# A nanobody interface on a pyridoxamine 5'-phosphate oxidase family protein

The surface covered by this nanobody combines the end of a helix, neighbouring loops and the strands beside them. It belongs to a pyridoxamine 5'-phosphate oxidase family protein from Flavobacteriales, of which the sequence may represent one domain. Every structure and every change in binding described here comes from prediction, and none from measurement.

Target: MKLTAEIKDSLSTSVLCWLATSSAENIPNVSPKEIFSYFENDSIIVANIASPQTVRNIKQNKNVCISFIDILKQKGFQLKGTAEVIEKSSSEFSKMENILTS

Starting nanobody: QVQLQESGGGLVQAGGSLRLSCAASGNIRNIRQEGWYRQAPGKEREFVAGINRHGRTSYADSVKGRFTISRDNAKNTVYLQMNSLKPEDTAVYYCAVVDLVNYVLYEFEIYWGQGTQVTVSS

Predicted starting complex, target first:
Amino acid sequence: MKLTAEIKDSLSTSVLCWLATSSAENIPNVSPKEIFSYFENDSIIVANIASPQTVRNIKQNKNVCISFIDILKQKGFQLKGTAEVIEKSSSEFSKMENILTS
Amino acid sequence: QVQLQESGGGLVQAGGSLRLSCAASGNIRNIRQEGWYRQAPGKEREFVAGINRHGRTSYADSVKGRFTISRDNAKNTVYLQMNSLKPEDTAVYYCAVVDLVNYVLYEFEIYWGQGTQVTVSS
Repeated sequence: MKLTAEIKDSLSTSVLCWLATSSAENIPNVSPKEIFSYFENDSIIVANIASPQTVRNIKQNKNVCISFIDILKQKGFQLKGTAEVIEKSSSEFSKMENILTS
Repeated sequence: QVQLQESGGGLVQAGGSLRLSCAASGNIRNIRQEGWYRQAPGKEREFVAGINRHGRTSYADSVKGRFTISRDNAKNTVYLQMNSLKPEDTAVYYCAVVDLVNYVLYEFEIYWGQGTQVTVSS
């Protein structure tokens, strides 16, 4: 799925997102995150890999949903996809960290 | 709690420009988004422009290309530069801020200014 310009703009103006995951037993979990960004035209990076339940869920069930809203404009999106945990030891980690901190 | 003071409203002829200011004071360290709404007589209050803590901006379609929101972090002040004004822009303009009041529960509150009148004569 490609991220449209409208979705990328909304991601950029939003102040919070919610990342929903499920366990292998279909028990849902949702956690709010303040640090996130789109990446290329098809991906979203979220800083909150320290949440143990989110990480455990993704490792068992990669299907996720992310929701975000521009609070004052009252406009937002829900995006469904698959997630991957990027570990600190990964060669990709510093690239992702730099995108989130710039 | 956050106190907001708007300024810069007034009477202007169509095609003209005004710059609105909103100075924030009090406990401002947790503000996550600032913006402007407006309300014309007999109409609902509507979103005009917003800017988040990272400087990213959003606009209502009716003002895109004519209005610009900006922020001076040193002065804790948000500005709305309004160009090419039309009679339809006549309204009371309200500053709004989104404040994160609870980190654990991620609770937000919106604080509003008193409003400043903008009148665009034809």

Residues are numbered sequentially along each chain, without an antibody numbering scheme. On the target, Ser12 and Thr13 meet the binder's CDR2, while Val15, Leu16, Ile71 and Leu72 offer hydrophobic surface to CDR1, CDR3 and the framework. The target also presents two carboxylates, Glu34 and Asp70. Each design is made from the best so far, the incumbent, and is compared with it.

## The hydrophobic patch and the helix end

Design 1, R56Q/F108Y/I110Y, comes out far behind the starting nanobody in the prediction. In CDR3, Phe108 lies against target Val15, Leu16 and Ile71, and Ile110 against Leu72, while Arg56 of CDR2 rests on target Ser12 and Thr13. The variant has no reliable pose. Two tyrosine hydroxyls may be hard to accommodate on a hydrophobic patch, but the three mutations cannot be separated.

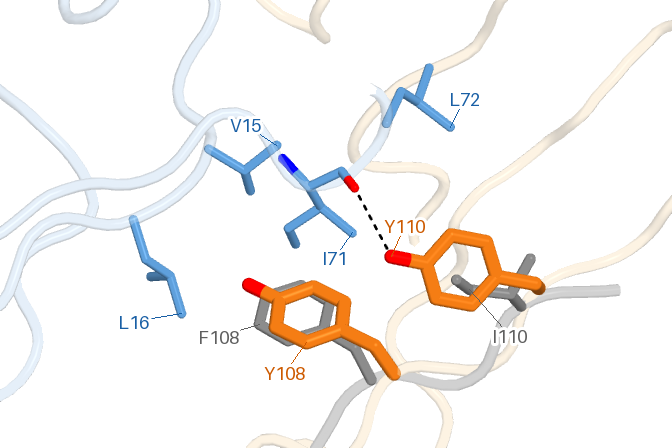
F108Y and I110Y beside target Val15, Leu16, Ile71 and Leu72, with old side chains in gray, new ones in orange and target residues in blue. These views use one predicted model apiece and draw its polar contacts as dashes; the description keeps to bonds found in a majority of the models.

With design 2, Q33Y/R56A/V104R, the modelled interface deteriorates sharply. Gln33 of CDR1 hydrogen-bonds to target Asp70 and the Leu72 backbone while touching Val15 and Leu72. A tyrosine ring is unlikely to reproduce the geometry of that amide. The alanine also shortens the side chain at 56, and Val104 has no lasting contact to lose. No dependable pose emerges to distinguish these effects.

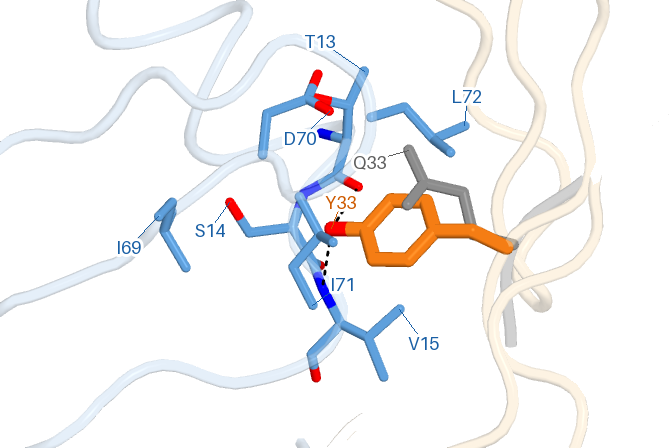
Q33Y among target residues including Val15, Asp70, Ile71 and Leu72.

Design 3, N52S alone, is far inferior by the score. Asn52 in CDR2 hydrogen-bonds to the backbone of target Ser12 and Thr13 and packs against Thr13. With serine, the binder cannot be placed with confidence. In these surroundings, the shorter side chain may be unable to hold the loop against the helix end.

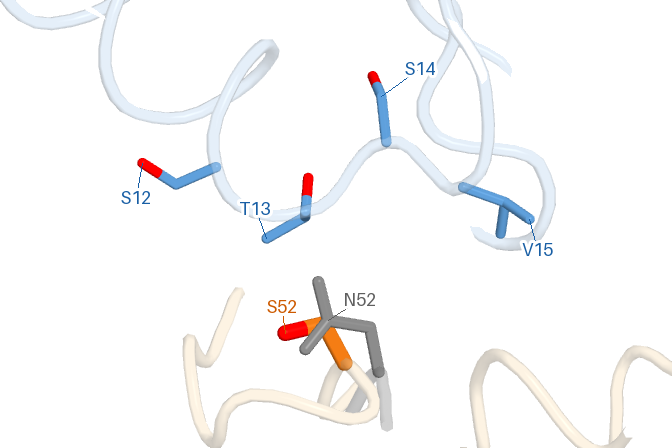
N52S next to target Ser12, Thr13, Ser14 and Val15.

Design 4, V104P, comes out ahead in the prediction and becomes the incumbent. Neither valine nor proline at this CDR3 position keeps a persistent contact with the target, so contacts do not explain the gain. Proline restricts the backbone and may favor a useful loop shape.

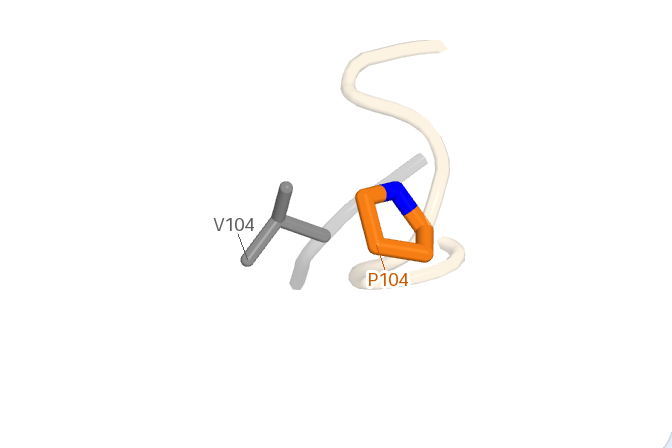
V104P, with no target residue near enough to be drawn.

In design 5, E34D/S58Y/F108P, the modelled interface deteriorates greatly. The binder's own Glu34, in CDR1, only grazes target Leu72, but Ser58 hydrogen-bonds to target Asp70 and Phe108 covers Leu16 and Ile71. Tyrosine would move the hydroxyl at 58 much farther out, and proline would remove the aromatic ring and constrain CDR3. Either could matter, although the pose is too uncertain to tell.

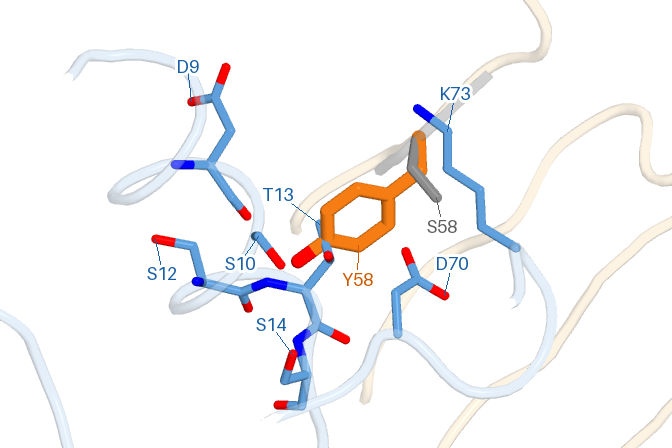
S58Y, with the variant laid onto the earlier design's pose, near target Ser12, Thr13, Asp70 and Lys73.

## The surface around target Glu34 and the CDR2 edge

Design 6, H54K/Y103L/Y106G, is superior by the score and is carried forward. In CDR3, Tyr106 lies across target Leu16, Pro32 and Glu34, whereas glycine only brushes Leu16, Trp18 and Pro32. Leu103 now packs against target Glu34, where Tyr103 had no stable contact, and the unchanged Leu100 gains contacts with Leu16 and Glu34. Removing the ring may let the two leucines settle in, though no mutation is tested alone.

In CDR2, Lys54 lightly touches target Phe36, where His54 had no regular partner. Framework Tyr37 gains a hydrogen bond to target Gln74, and binder Arg53 loses its salt bridge with target Glu34, which thus appears dispensable.

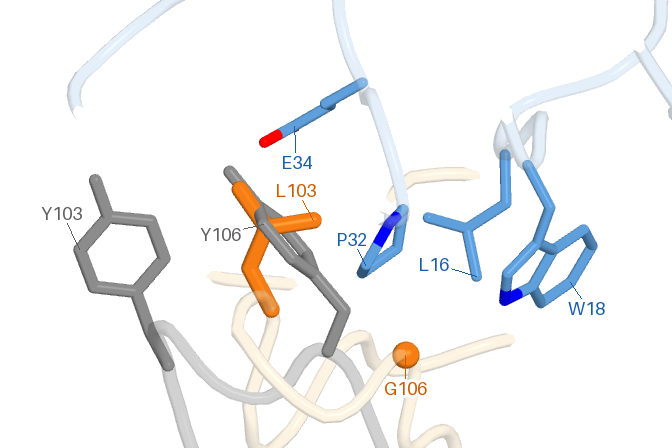
Y106G and Y103L facing target Leu16, Trp18, Pro32 and Glu34.

Design 7, R56G/T57A/A96P, comes out about level in the prediction, so design 6 stays. Glycine gives up most of the contact that Arg56 makes with target Ser12 and Thr13, and position 57 skims Thr13 as either residue. Pro96, at the base of CDR3, packs on target Leu72, which alanine scarcely reaches. Binder Gln33 gains contact with Val15, and Asn52 with Thr13 and the Ser14 backbone, perhaps offsetting the loss.

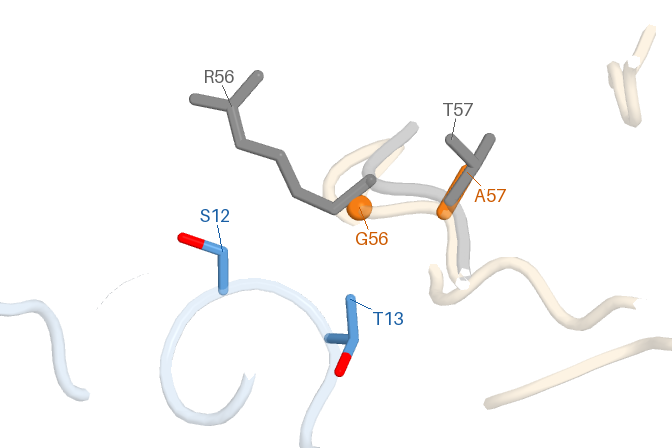
R56G and T57A beside target Ser12 and Thr13.

Design 8, Q33Y/E34M/P104E, is markedly inferior by the score. It replaces the amide that bonds to target Asp70 and the Leu72 backbone, and it gives up Pro104, which here just touches target Pro32. The binder's Glu34 has only its marginal contact with Leu72 to lose. Both designs containing Tyr33 lack a trustworthy pose, which casts suspicion on that mutation without isolating it.

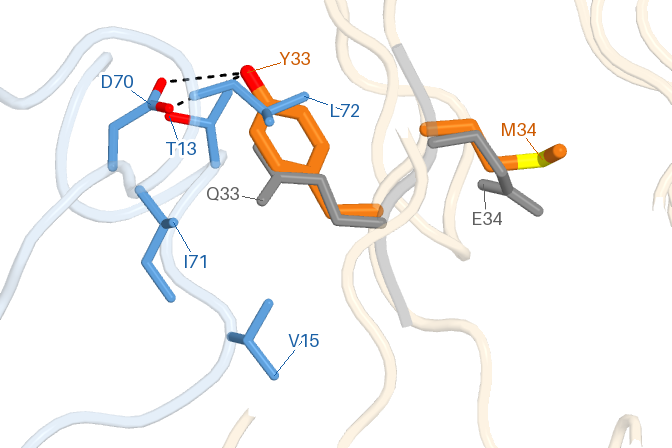
Q33Y and E34M near target Val15, Asp70, Ile71 and Leu72.

For design 9, R32S/Y59E/V98F, the modelled interface deteriorates severely, and no convincing pose remains. Arg32 of CDR1 forms a salt bridge with target Glu34 and packs against it and Val15, a reach and charge that serine lacks. Val98 of CDR3 sits against target Ile71 and Leu72, where phenylalanine may be too large. Tyr59 of CDR2 makes only a faint contact with target Lys73 in the incumbent.

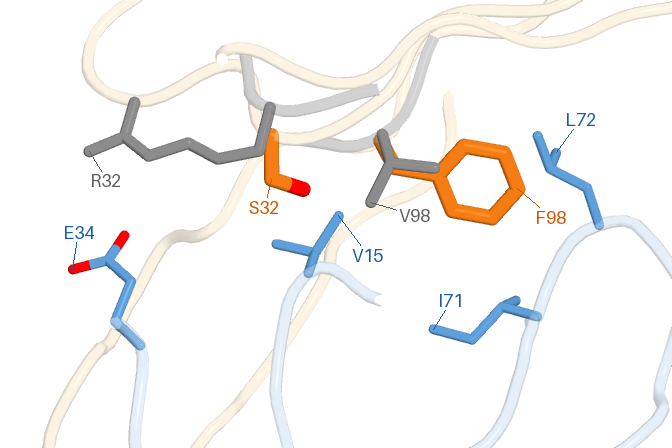
V98F and R32S with target Val15, Glu34, Ile71 and Leu72.

## The two carboxylates and their neighbours

Design 10, S58N/L100K/G106Y, comes out far behind in the prediction. Asn58 keeps the hydrogen bond to target Asp70 and adds contacts with Thr13 and Lys73. Lys100 trades the leucine's packing on target Leu16 and Glu34 for a salt bridge with Glu34. The restored Tyr106 again covers Leu16, Pro32 and Glu34, and binder Phe108 gains Val15 and Leu16.

However, Leu103 loses its contact with target Glu34, and Tyr37 its bond to Gln74. The leucine arrangement may be worth more than the ring and the ion pair, since charged groups must shed water to pair up.

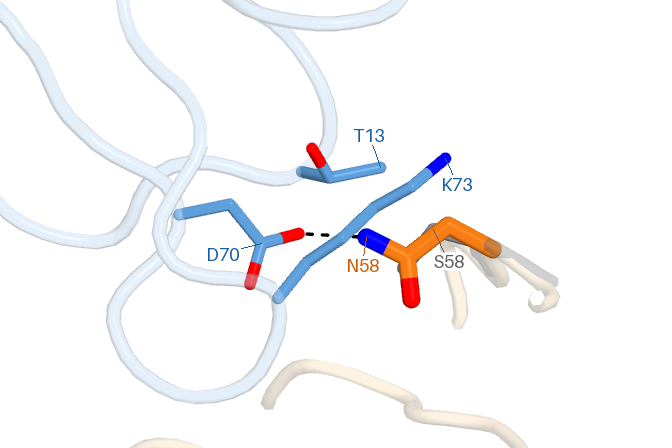
S58N beside target Thr13, Asp70 and Lys73.

Design 11, Q33M/L103R/F108L, is also much inferior by the score. Met33 still touches target Leu72 but cannot make the glutamine's hydrogen bonds. Arg103 replaces packing on target Glu34 with a salt bridge, while binder Arg32 loses its own bridge to that residue, suggesting competition for the carboxylate. Leu108 contacts target Val15 and Leu16 where phenylalanine contacted Ile71, and Tyr37 loses its bond to Gln74. The lost polar contacts are a plausible cause.

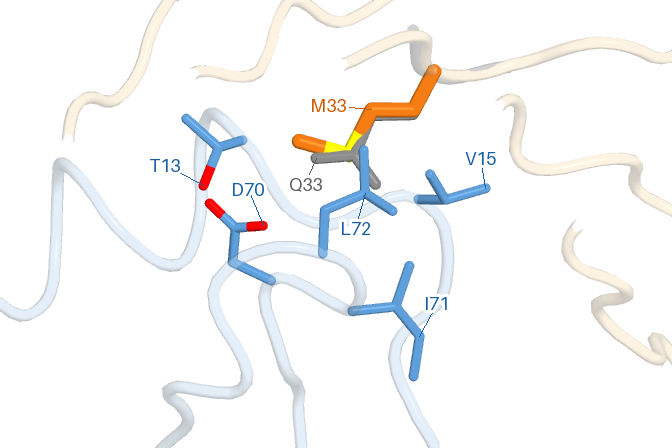
Q33M among target Thr13, Val15, Asp70, Ile71 and Leu72.

## CDR2 along the helix, and the periphery

With design 12, R56G alone, the modelled interface is essentially unchanged in quality, and design 6 remains the incumbent. Contact with target Ser12 and Thr13 dwindles at position 56, and Tyr37 loses its bond to Gln74, while Gln33 gains Val15 and Asn52 gains Thr13. The arginine therefore seems to contribute little overall.

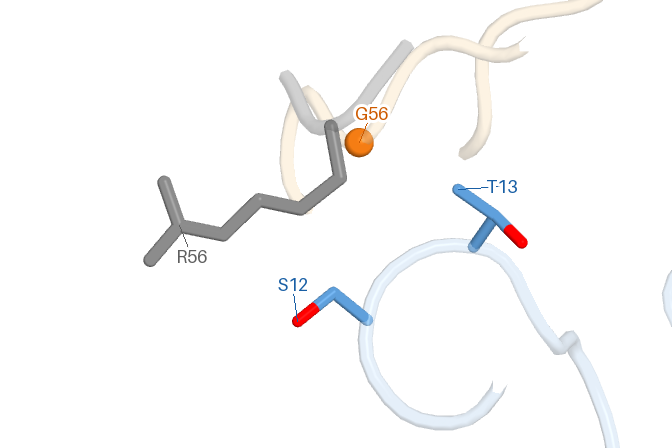
R56G next to target Ser12 and Thr13.

Design 13, N52S/R56G/F108L, comes out ahead in the prediction and takes over as incumbent. Ser52 keeps the hydrogen bond to the target's Ser12 backbone and exchanges the one to Thr13 for packing, while Gly56 barely reaches either residue. Binder Lys54 now bonds to the backbone of target Leu11 and Ser14 and lies against Ser12. Lysine suits a helix end, where backbone carbonyls are exposed. Leu108 retains target Ile71 and adds Leu16.

N52S was strongly unfavorable in the starting nanobody, so its effect evidently depends on context. Smaller residues at 52 and 56 may make room for Lys54, absent from design 3, although F108L may share the credit.

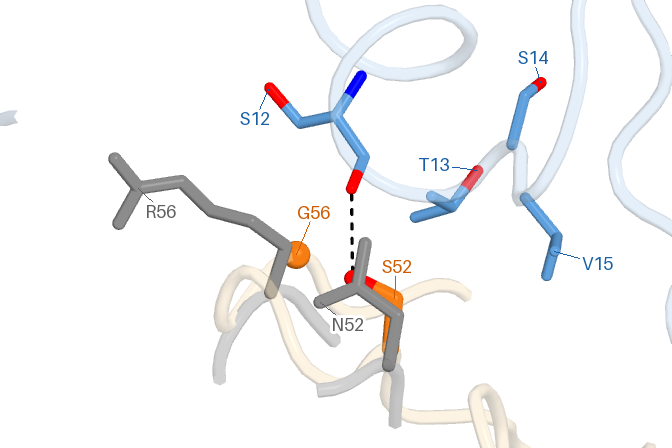
N52S and R56G along target Ser12, Thr13, Ser14 and Val15.

Design 14, T57A/A96P/N102D, is inferior by the score. Position 57 still only skims target Thr13, and CDR3 position 102 has no sustained contact as either residue. Pro96 again packs on target Leu72, but Leu108 loses Leu16. The first two mutations were tolerated in design 7, so the added negative charge or the changed background may be responsible.

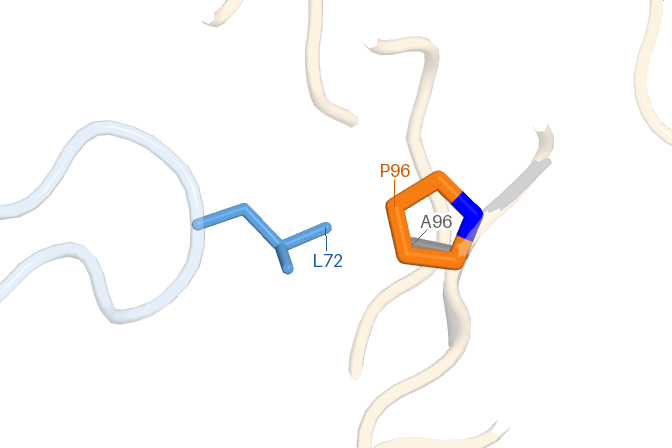
A96P beside target Leu72.

Design 15, R29S, ties approximately with the incumbent in the prediction and is not kept. This CDR1 position has no consistent target contact before or after, which fits the indifferent result.

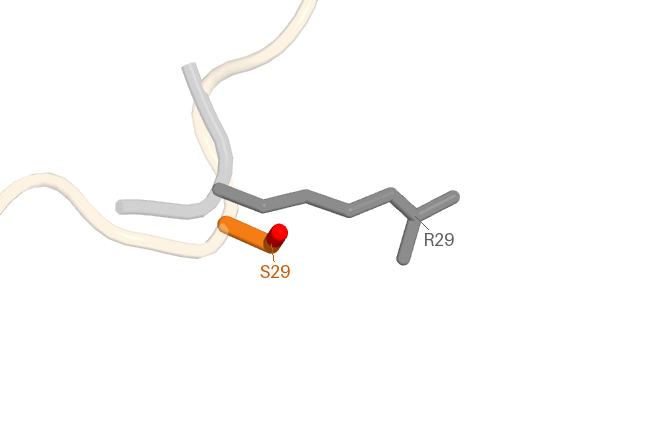
R29S, with no target residue close enough to be shown.

In design 16, S52I/S58P/L100I, the modelled interface deteriorates substantially. Ile52 packs on target Thr13 and Ser14, and Pro58 on Thr13 and Lys73, but the serines' hydrogen bonds to the Ser12 backbone and Asp70 disappear. Ile100 keeps target Glu34 and shifts from Leu16 to Val15. Binder Gln33, Lys54 and Tyr59 also lose bonds to the Leu72 backbone, the Leu11 backbone and Lys73, respectively. Nonpolar contact seems a poor substitute for this polar network.

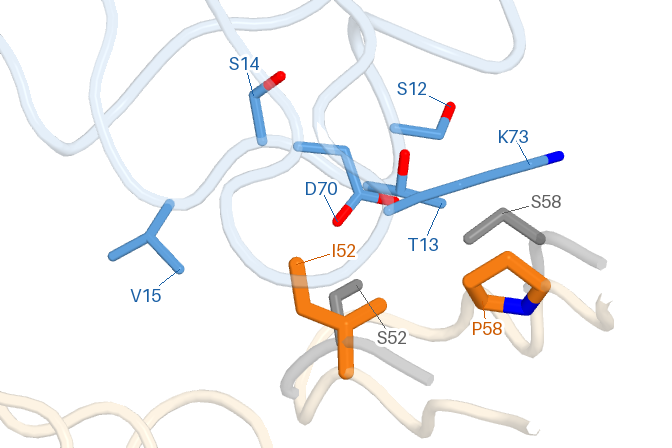
S52I and S58P near target Ser12, Thr13, Ser14, Asp70 and Lys73.

## The interface as a whole

The best design is design 13, which carries N52S/H54K/R56G/Y103L/V104P/Y106G/F108L. It comes out far ahead of the starting nanobody in the prediction, with a confidently modelled interface.

Its sequence: QVQLQESGGGLVQAGGSLRLSCAASGNIRNIRQEGWYRQAPGKEREFVAGISRKGGTSYADSVKGRFTISRDNAKNTVYLQMNSLKPEDTAVYYCAVVDLVNLPLGELEIYWGQGTQVTVSS

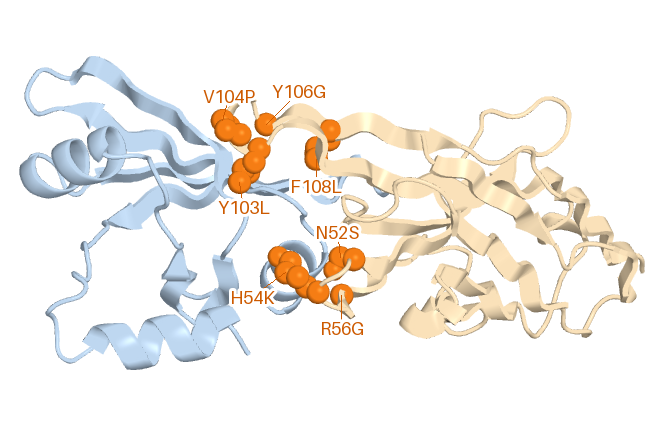
The whole final complex, with the target in pale blue, the binder in pale orange and side chains that differ from the start as orange spheres.

The predictions favor a hydrophobic core bordered by well-placed hydrogen bonds. Binder Val98, Leu108 and Ile110 cover target Leu16, Ile71 and Leu72 with aliphatic side chains, while framework Tyr37 and Phe47 close around Leu72. Leu100 and Leu103 pack against target Glu34, in a loop containing Pro104 and Gly106.

On the polar side, the models favor an amide at binder position 33 and a small hydrogen-bond donor at 58 for target Asp70, with Arg32 paired to target Glu34. At the helix end, they favor Ser52 together with Lys54 and Gly56.

Designs fare poorly in the predictions when they add bulky aromatics at 33, 58, 98 or 110, put positive charges at 100 or 103, or replace the CDR2 serines with nonpolar residues. These cautions rest on combined mutations, so they apply less certainly to any single position.